Researcher: The target is the acyl-CoA-binding protein-like protein from Percomorphaceae.

Target sequence: MSCFQDLLNQQSEGAAESCHFHTAVMNESFEKAVEEVKNLKQRPGYGDLGEIYGLYKQATVGDVNIGRPSIFDLPGRGKWDSWERRKGLGKDEAKVAYVELVEDLKIKYGI

Starting binder sequence: MTLEEKIEKNLADFLIALLWNAISTDMDGMSPEEYKRRSKEIVRETDRRLDEILEDAAREAAAQ

Predicted starting complex, target first:
Amino acid sequence: MSCFQDLLNQQSEGAAESCHFHTAVMNESFEKAVEEVKNLKQRPGYGDLGEIYGLYKQATVGDVNIGRPSIFDLPGRGKWDSWERRKGLGKDEAKVAYVELVEDLKIKYGI
Amino acid sequence: MTLEEKIEKNLADFLIALLWNAISTDMDGMSPEEYKRRSKEIVRETDRRLDEILEDAAREAAAQ
């Protein structure tokens, strides 16, 4: 959001450097959150696991790009359904949402 | 907890563990061999816990 506004203010070199800085900070925050979720004191419940995976895949890949797995692949279906629910969310928006989710999970499950 | 609640919790824990392991393959780049190994451990642990639940129930029934 602020990166886009910097570009609109027509400060092309400064805006591009600010845009790269905001992107780098967001990616660093996202990578930190990916590691933090692995270190929660309690394993998240099923619904929270779905949120973790769905936002992770939306942030790293984008919209779901495979067909729904067989009903006999229950973990695979759970993963797919969680990812599909995030369809349409931009990758950067998904990264922000993922970081916010992990902050909530750290409160709920401890770190 | 009732016997039924203990069994339901064990099943829920099993499903959570399976999903967590499956998620880890995407997030950690786990090999197919390691994924299989961890999946088999989850099954064995779930089975062990079920045995404990059923044995405890049998002991409670015999004591009553």

Modeller: Every structure and outcome here is computed, and none rests on a binding measurement.

Researcher: What happens with Ala17 to Val and Leu18 to Ile in the binder's first helix?

Modeller: Predicted affinity is lower than for the starting design, which remains the baseline. Ala17 only grazes the target's Arg43, as Leu18 does its Pro75. Both replacements are beta-branched and may suit a helix less well, but the candidate has no reliable bound model in which to check that.

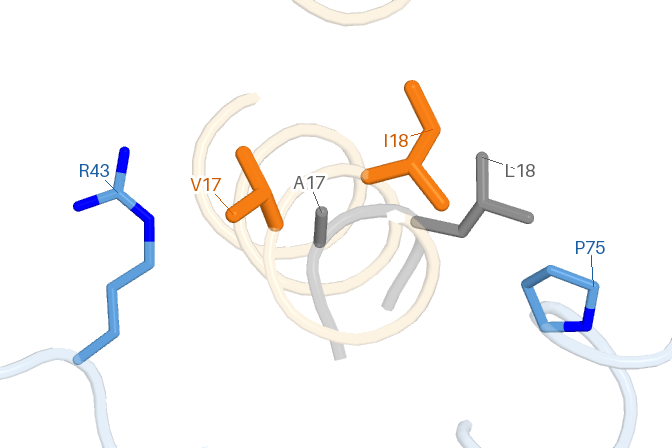
Ala17 to Val and Leu18 to Ile, with old side chains gray, new ones orange, and target Arg43 and Pro75 blue. In every panel, a dashed line is a polar contact in that particular model; the text counts only contacts that most of the models share.

Researcher: What about Leu18 to Trp with Ile23 to Val?

Modeller: This pair is expected to reduce affinity greatly. Ile23 rests against the target's Leu49 and Tyr53, while Leu18 is peripheral. Valine might underfill that hydrophobic patch, or tryptophan might crowd the edge. The candidate's placement is uncertain, and neither mutation can be singled out.

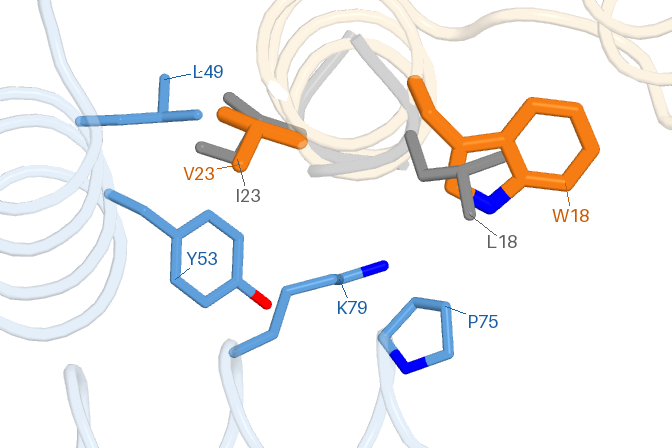
Leu18 to Trp and Ile23 to Val, with target Leu49, Tyr53, Pro75 and Lys79.

Researcher: And Asp26 to Met alone?

Modeller: It is predicted to be very damaging. Asp26 lies against the target's Tyr53, hydrogen-bonds to it and forms a salt bridge with target Lys79. No dependable pose emerges for methionine, but losing the carboxylate behind those polar interactions is a likely cause.

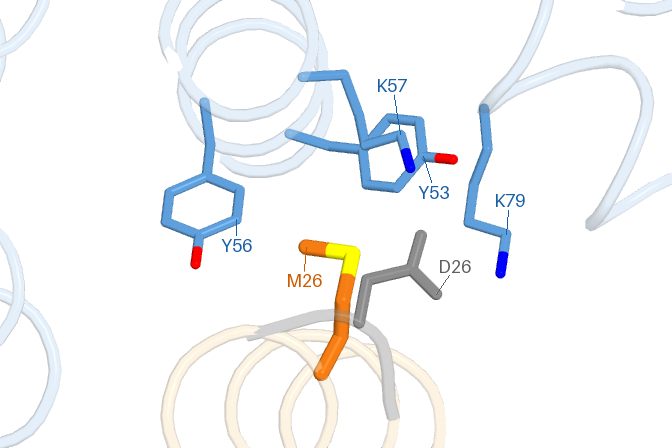
Asp26 to Met, with target Tyr53, Tyr56, Lys57 and Lys79.

Researcher: How does Ser24 to Arg fare?

Modeller: It is predicted to be tolerated, with about the same affinity, and is not carried forward. Serine has no consistent partner, whereas arginine reaches the target's Lys38, which the binder's Met27 now touches too. Bringing positive charges together may offset the added packing.

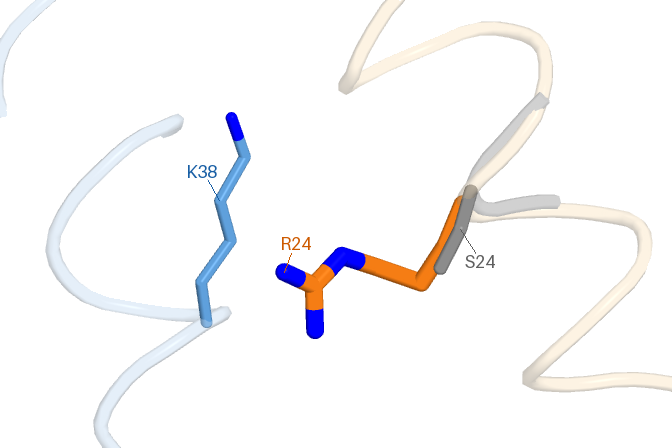
Ser24 to Arg, with target Lys38.

Researcher: What do Ile16 to Arg and Met27 to Ile do together?

Modeller: They are predicted to weaken binding. Ile16 sits against the target's Arg43 and Tyr46; arginine trades Tyr46 for Gly45 and puts a positive charge beside Arg43. Isoleucine at 27 keeps methionine's contact with target Tyr56 but loses Ile52. Repulsion and lost packing could each contribute.

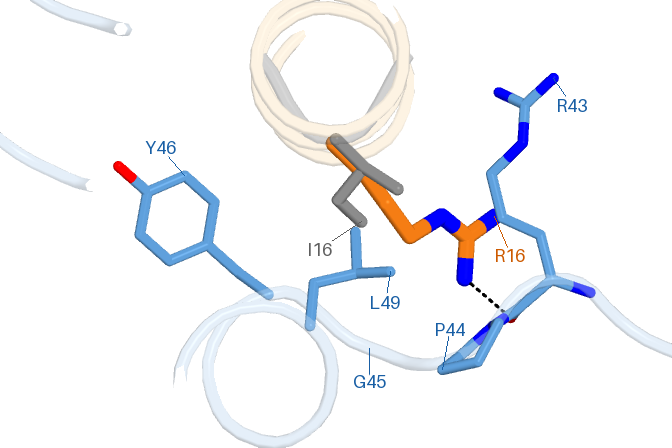
Ile16 to Arg, with target Arg43, Gly45 and Tyr46.

Researcher: How about Leu19 to Tyr with Asp28 to Gln?

Modeller: Predicted affinity is lower. Tyrosine keeps leucine's contacts with target Tyr46 and Leu49, adds Gly50, Gly78 and Lys79, and hydrogen-bonds to Ser82 and the Gly78 backbone. Neutral Gln28 still touches target Lys38 but lacks aspartate's salt bridge. That loss may outweigh the gains, or the ring may fit poorly despite its contacts.

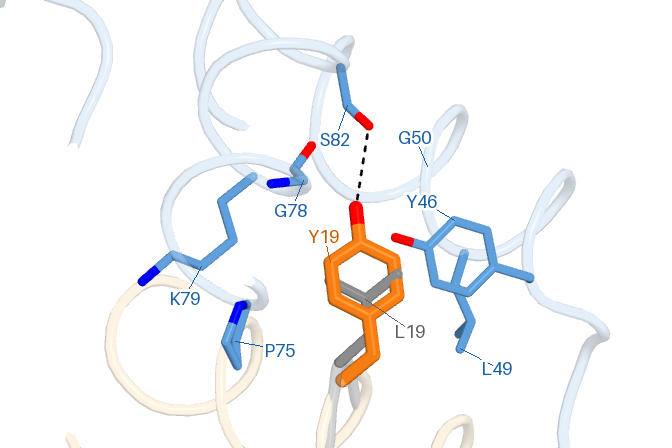
Leu19 to Tyr, with target Tyr46, Leu49, Gly78, Lys79 and Ser82.

Researcher: And Leu15 to Phe with Met27 to Val?

Modeller: The combination is expected to reduce affinity. In the baseline, Leu15 meets the target's Tyr46, and Met27 spans its Ile52 and Tyr56. Valine may be too short or phenylalanine too bulky, though this candidate cannot be positioned with confidence.

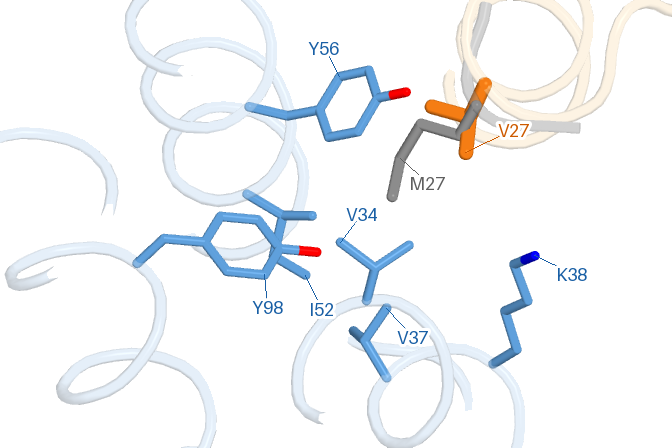
Met27 to Val, with target Lys38, Ile52 and Tyr56.

Researcher: What follows from Asp13 to Glu and Ser24 to Gln?

Modeller: They are predicted to strengthen binding, and both enter the baseline. Asp13 has no consistent target contact, but the longer glutamate forms a salt bridge with target Arg43. Position 24 lacks a steady partner before and after. The bridge is a plausible explanation, although neither mutation is assessed alone.

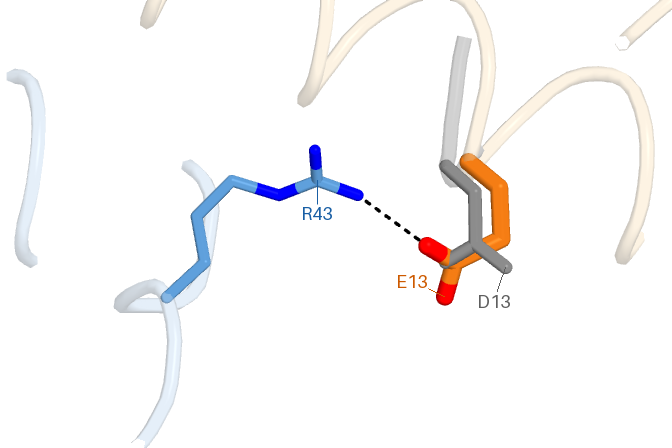
Asp13 to Glu, with target Arg43.

Researcher: What does Ile16 to Lys do on that baseline?

Modeller: Predicted affinity is much lower. Lysine keeps target Tyr46 and gains Gly45 but leaves Arg43. The binder's Leu19 and Ile23 also lose their baseline contacts with target Gly78 and Lys79, respectively. A long, positive side chain near Arg43 may unsettle the helix's fit well beyond its own position.

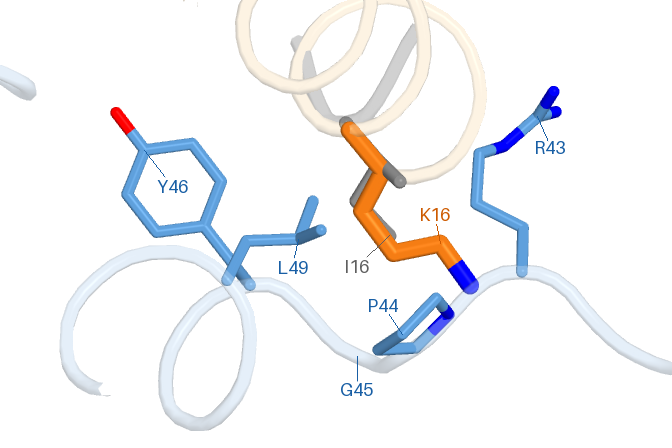
Ile16 to Lys, with target Arg43, Gly45 and Tyr46.

Researcher: And Asp26 to Gln?

Modeller: This is predicted to weaken binding sharply, and the bound arrangement is uncertain. Glutamine could in principle hydrogen-bond to target Tyr53, but cannot replace the salt bridge to Lys79. Together with the methionine result, this suggests that aspartate's charge, its short reach or both matter here.

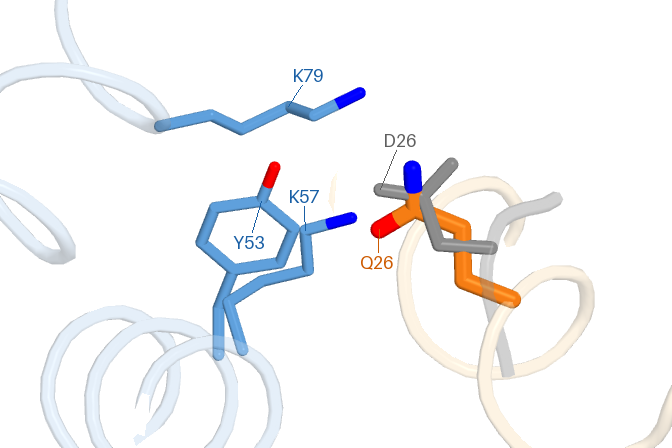
Asp26 to Gln, with target Tyr53, Lys57 and Lys79.

Researcher: How does Leu19 to Met compare?

Modeller: Predicted affinity is essentially unchanged, so leucine stays. Methionine preserves the packing against target Tyr46, Leu49 and Gly78 and adds Lys79, while the binder's Asp26 gains a salt bridge to target Lys57. A flexible hydrophobic chain of similar size seems acceptable, but the extra contacts bring no evident benefit.

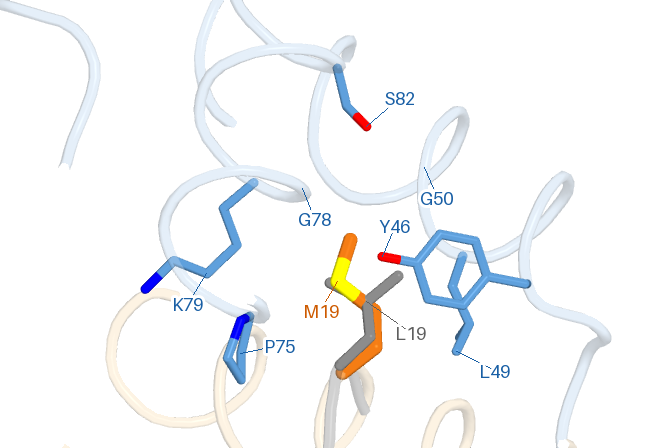
Leu19 to Met, with target Tyr46, Leu49, Gly78 and Lys79.

Researcher: What about Ala22 to Ser?

Modeller: It is expected to reduce affinity substantially. Alanine nestles against the target's Lys79; serine hydrogen-bonds to it instead, and the binder's Leu19 loses target Gly78. The new bond may not repay the cost of stripping water from a hydroxyl and disturbing close nonpolar packing.

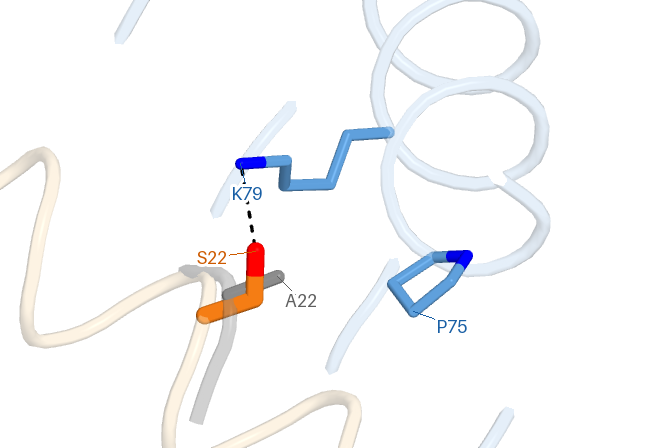
Ala22 to Ser, with target Pro75 and Lys79.

Researcher: And Ile16 to Thr?

Modeller: That mutation is predicted to be advantageous and joins the baseline. Threonine retains isoleucine's contacts with target Arg43 and Tyr46 and adds Gly45. A smaller, uncharged side chain may settle more easily against this target loop, which would also fit the arginine and lysine results.

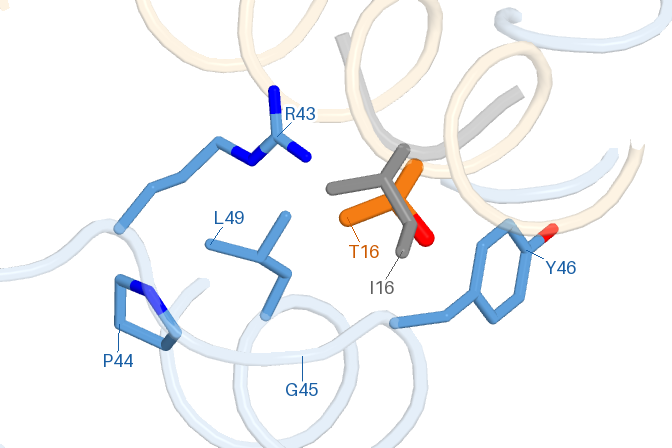
Ile16 to Thr, with target Arg43, Gly45 and Tyr46.

Researcher: What happens with Glu13 to Lys and Leu15 to Ile?

Modeller: They are predicted to be damaging. Lys13 merely brushes target Arg43, where glutamate forms a salt bridge, while Ile15 meets target Tyr46 as leucine does. Charge reversal is the more visible explanation, but the altered branching at 15 could also count.

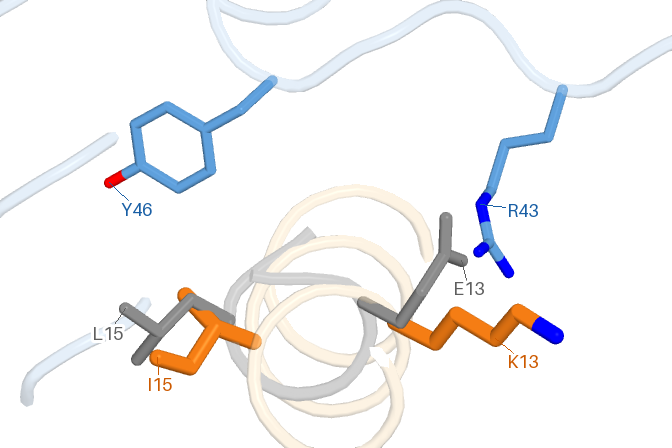
Glu13 to Lys and Leu15 to Ile, with target Arg43 and Tyr46.

Researcher: How do Leu19 to Met and Ile23 to Met fare together?

Modeller: Predicted affinity is lower. Position 19 keeps its partners, and Met23 adds target Ile52 to Leu49, Tyr53 and Lys79, but the binder's Leu15 loses target Tyr46. Since Met19 alone is tolerated on an earlier baseline, suspicion falls on Met23 or the pairing, which may shift the helix.

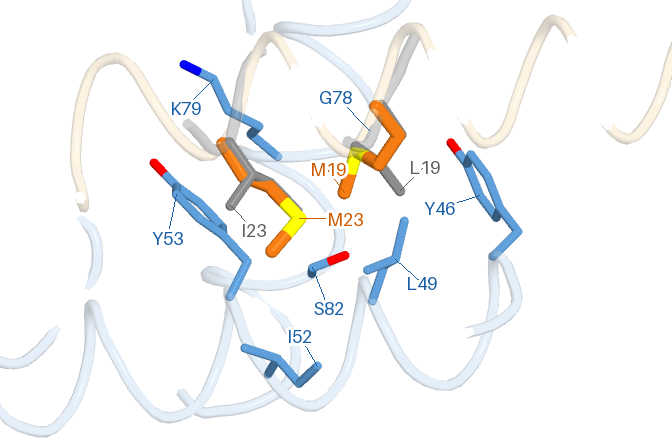
Leu19 to Met and Ile23 to Met, with target Tyr46, Leu49, Ile52, Tyr53 and Lys79.

Researcher: What about Glu13 to Gly with Leu18 to Phe?

Modeller: This candidate is predicted to weaken binding greatly. Glycine gives up the salt bridge to target Arg43, and phenylalanine only skims target Pro75, which Leu18 rests against in this baseline. Binder Leu15 also parts from target Tyr46. Glycine's poor helix-forming tendency may compound these losses.

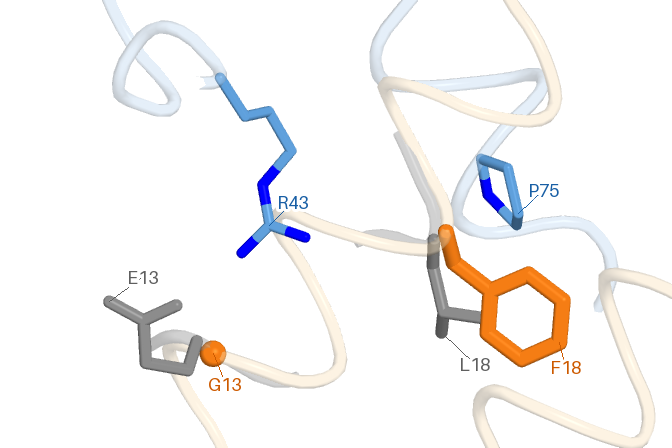
Glu13 to Gly and Leu18 to Phe, with target Arg43 and Pro75.

Researcher: And Leu19 to Val with Asp28 to Phe?

Modeller: Predicted affinity is far lower. Valine keeps target Tyr46 and gains Pro75, but loses Leu49, Gly78 and Lys79. Phe28 touches target Val34 and Lys38 without aspartate's salt bridge. The binder's Trp20 gains target Val37, while its Leu15 and Thr16 lose target Tyr46 and Gly45, respectively. Both the reduced central packing and the missing charge may contribute.

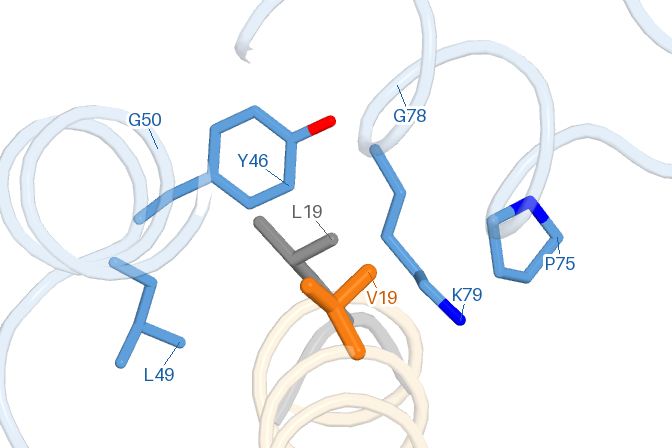
Leu19 to Val, with target Tyr46, Leu49, Pro75, Gly78 and Lys79.

Researcher: What do Glu13 to Asp and Thr16 to Ala do?

Modeller: They are expected to enhance affinity, and both are kept. Asp13 makes a backbone hydrogen bond with target Arg43 in place of the salt bridge. Ala16 keeps target Tyr46 but gives up Arg43 and Gly45, and binder Met27 loses target Ile52. The contacts do not readily explain the gain; alanine's small size and preference for helices may help.

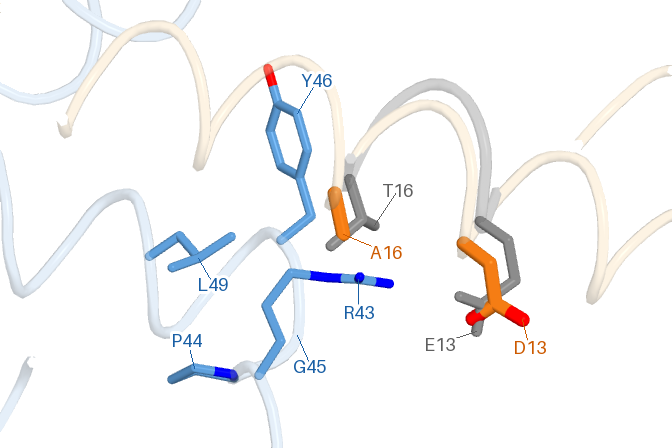
Glu13 to Asp and Thr16 to Ala, with target Arg43, Gly45 and Tyr46.

Researcher: Which candidate is best overall?

Modeller: That last one, with a confidently modelled interface and far higher predicted affinity than the start. Position 13 is back to aspartate, so its net mutations are Ile16 to Ala and Ser24 to Gln.

Final binder sequence: MTLEEKIEKNLADFLAALLWNAIQTDMDGMSPEEYKRRSKEIVRETDRRLDEILEDAAREAAAQ

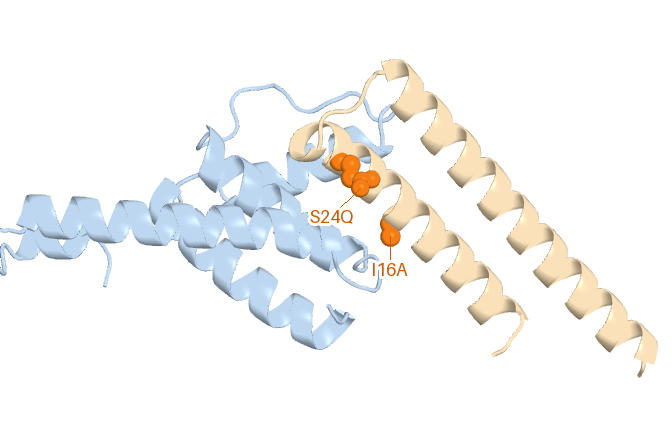
The final complex, with the target pale blue, the binder pale orange, and the changed side chains, Ala16 and Gln24, as orange spheres.

Researcher: What does this target want from a binder?

Modeller: The predictions favor a helix with a hydrophobic face and acidic side chains beside the target's lysines. Binder Leu19 and Ile23 cover the target's Tyr46, Leu49 and Tyr53, with methionine tolerated at 19. Around them, binder Leu15 meets target Tyr46, Trp20 meets target Arg43 and Leu49, and Met27 meets target Tyr56.

Single mutations argue most clearly for Asp26, paired with target Tyr53 and Lys79, and for small, nonpolar Ala22 against that same lysine. Position 16 does best with a small, uncharged residue such as alanine or threonine. Asp28 beside target Lys38 and an acidic residue at 13 near target Arg43 also look favorable, though that evidence, like the case for Gln24, comes from paired mutations.

The predictions disfavor positive charge near target Arg43, serine at 22 and neutral replacements for Asp26. Less certainly, they also count against shortening the hydrophobic side chains at 19, 23 and 27. Added contacts alone are a poor guide to higher predicted affinity.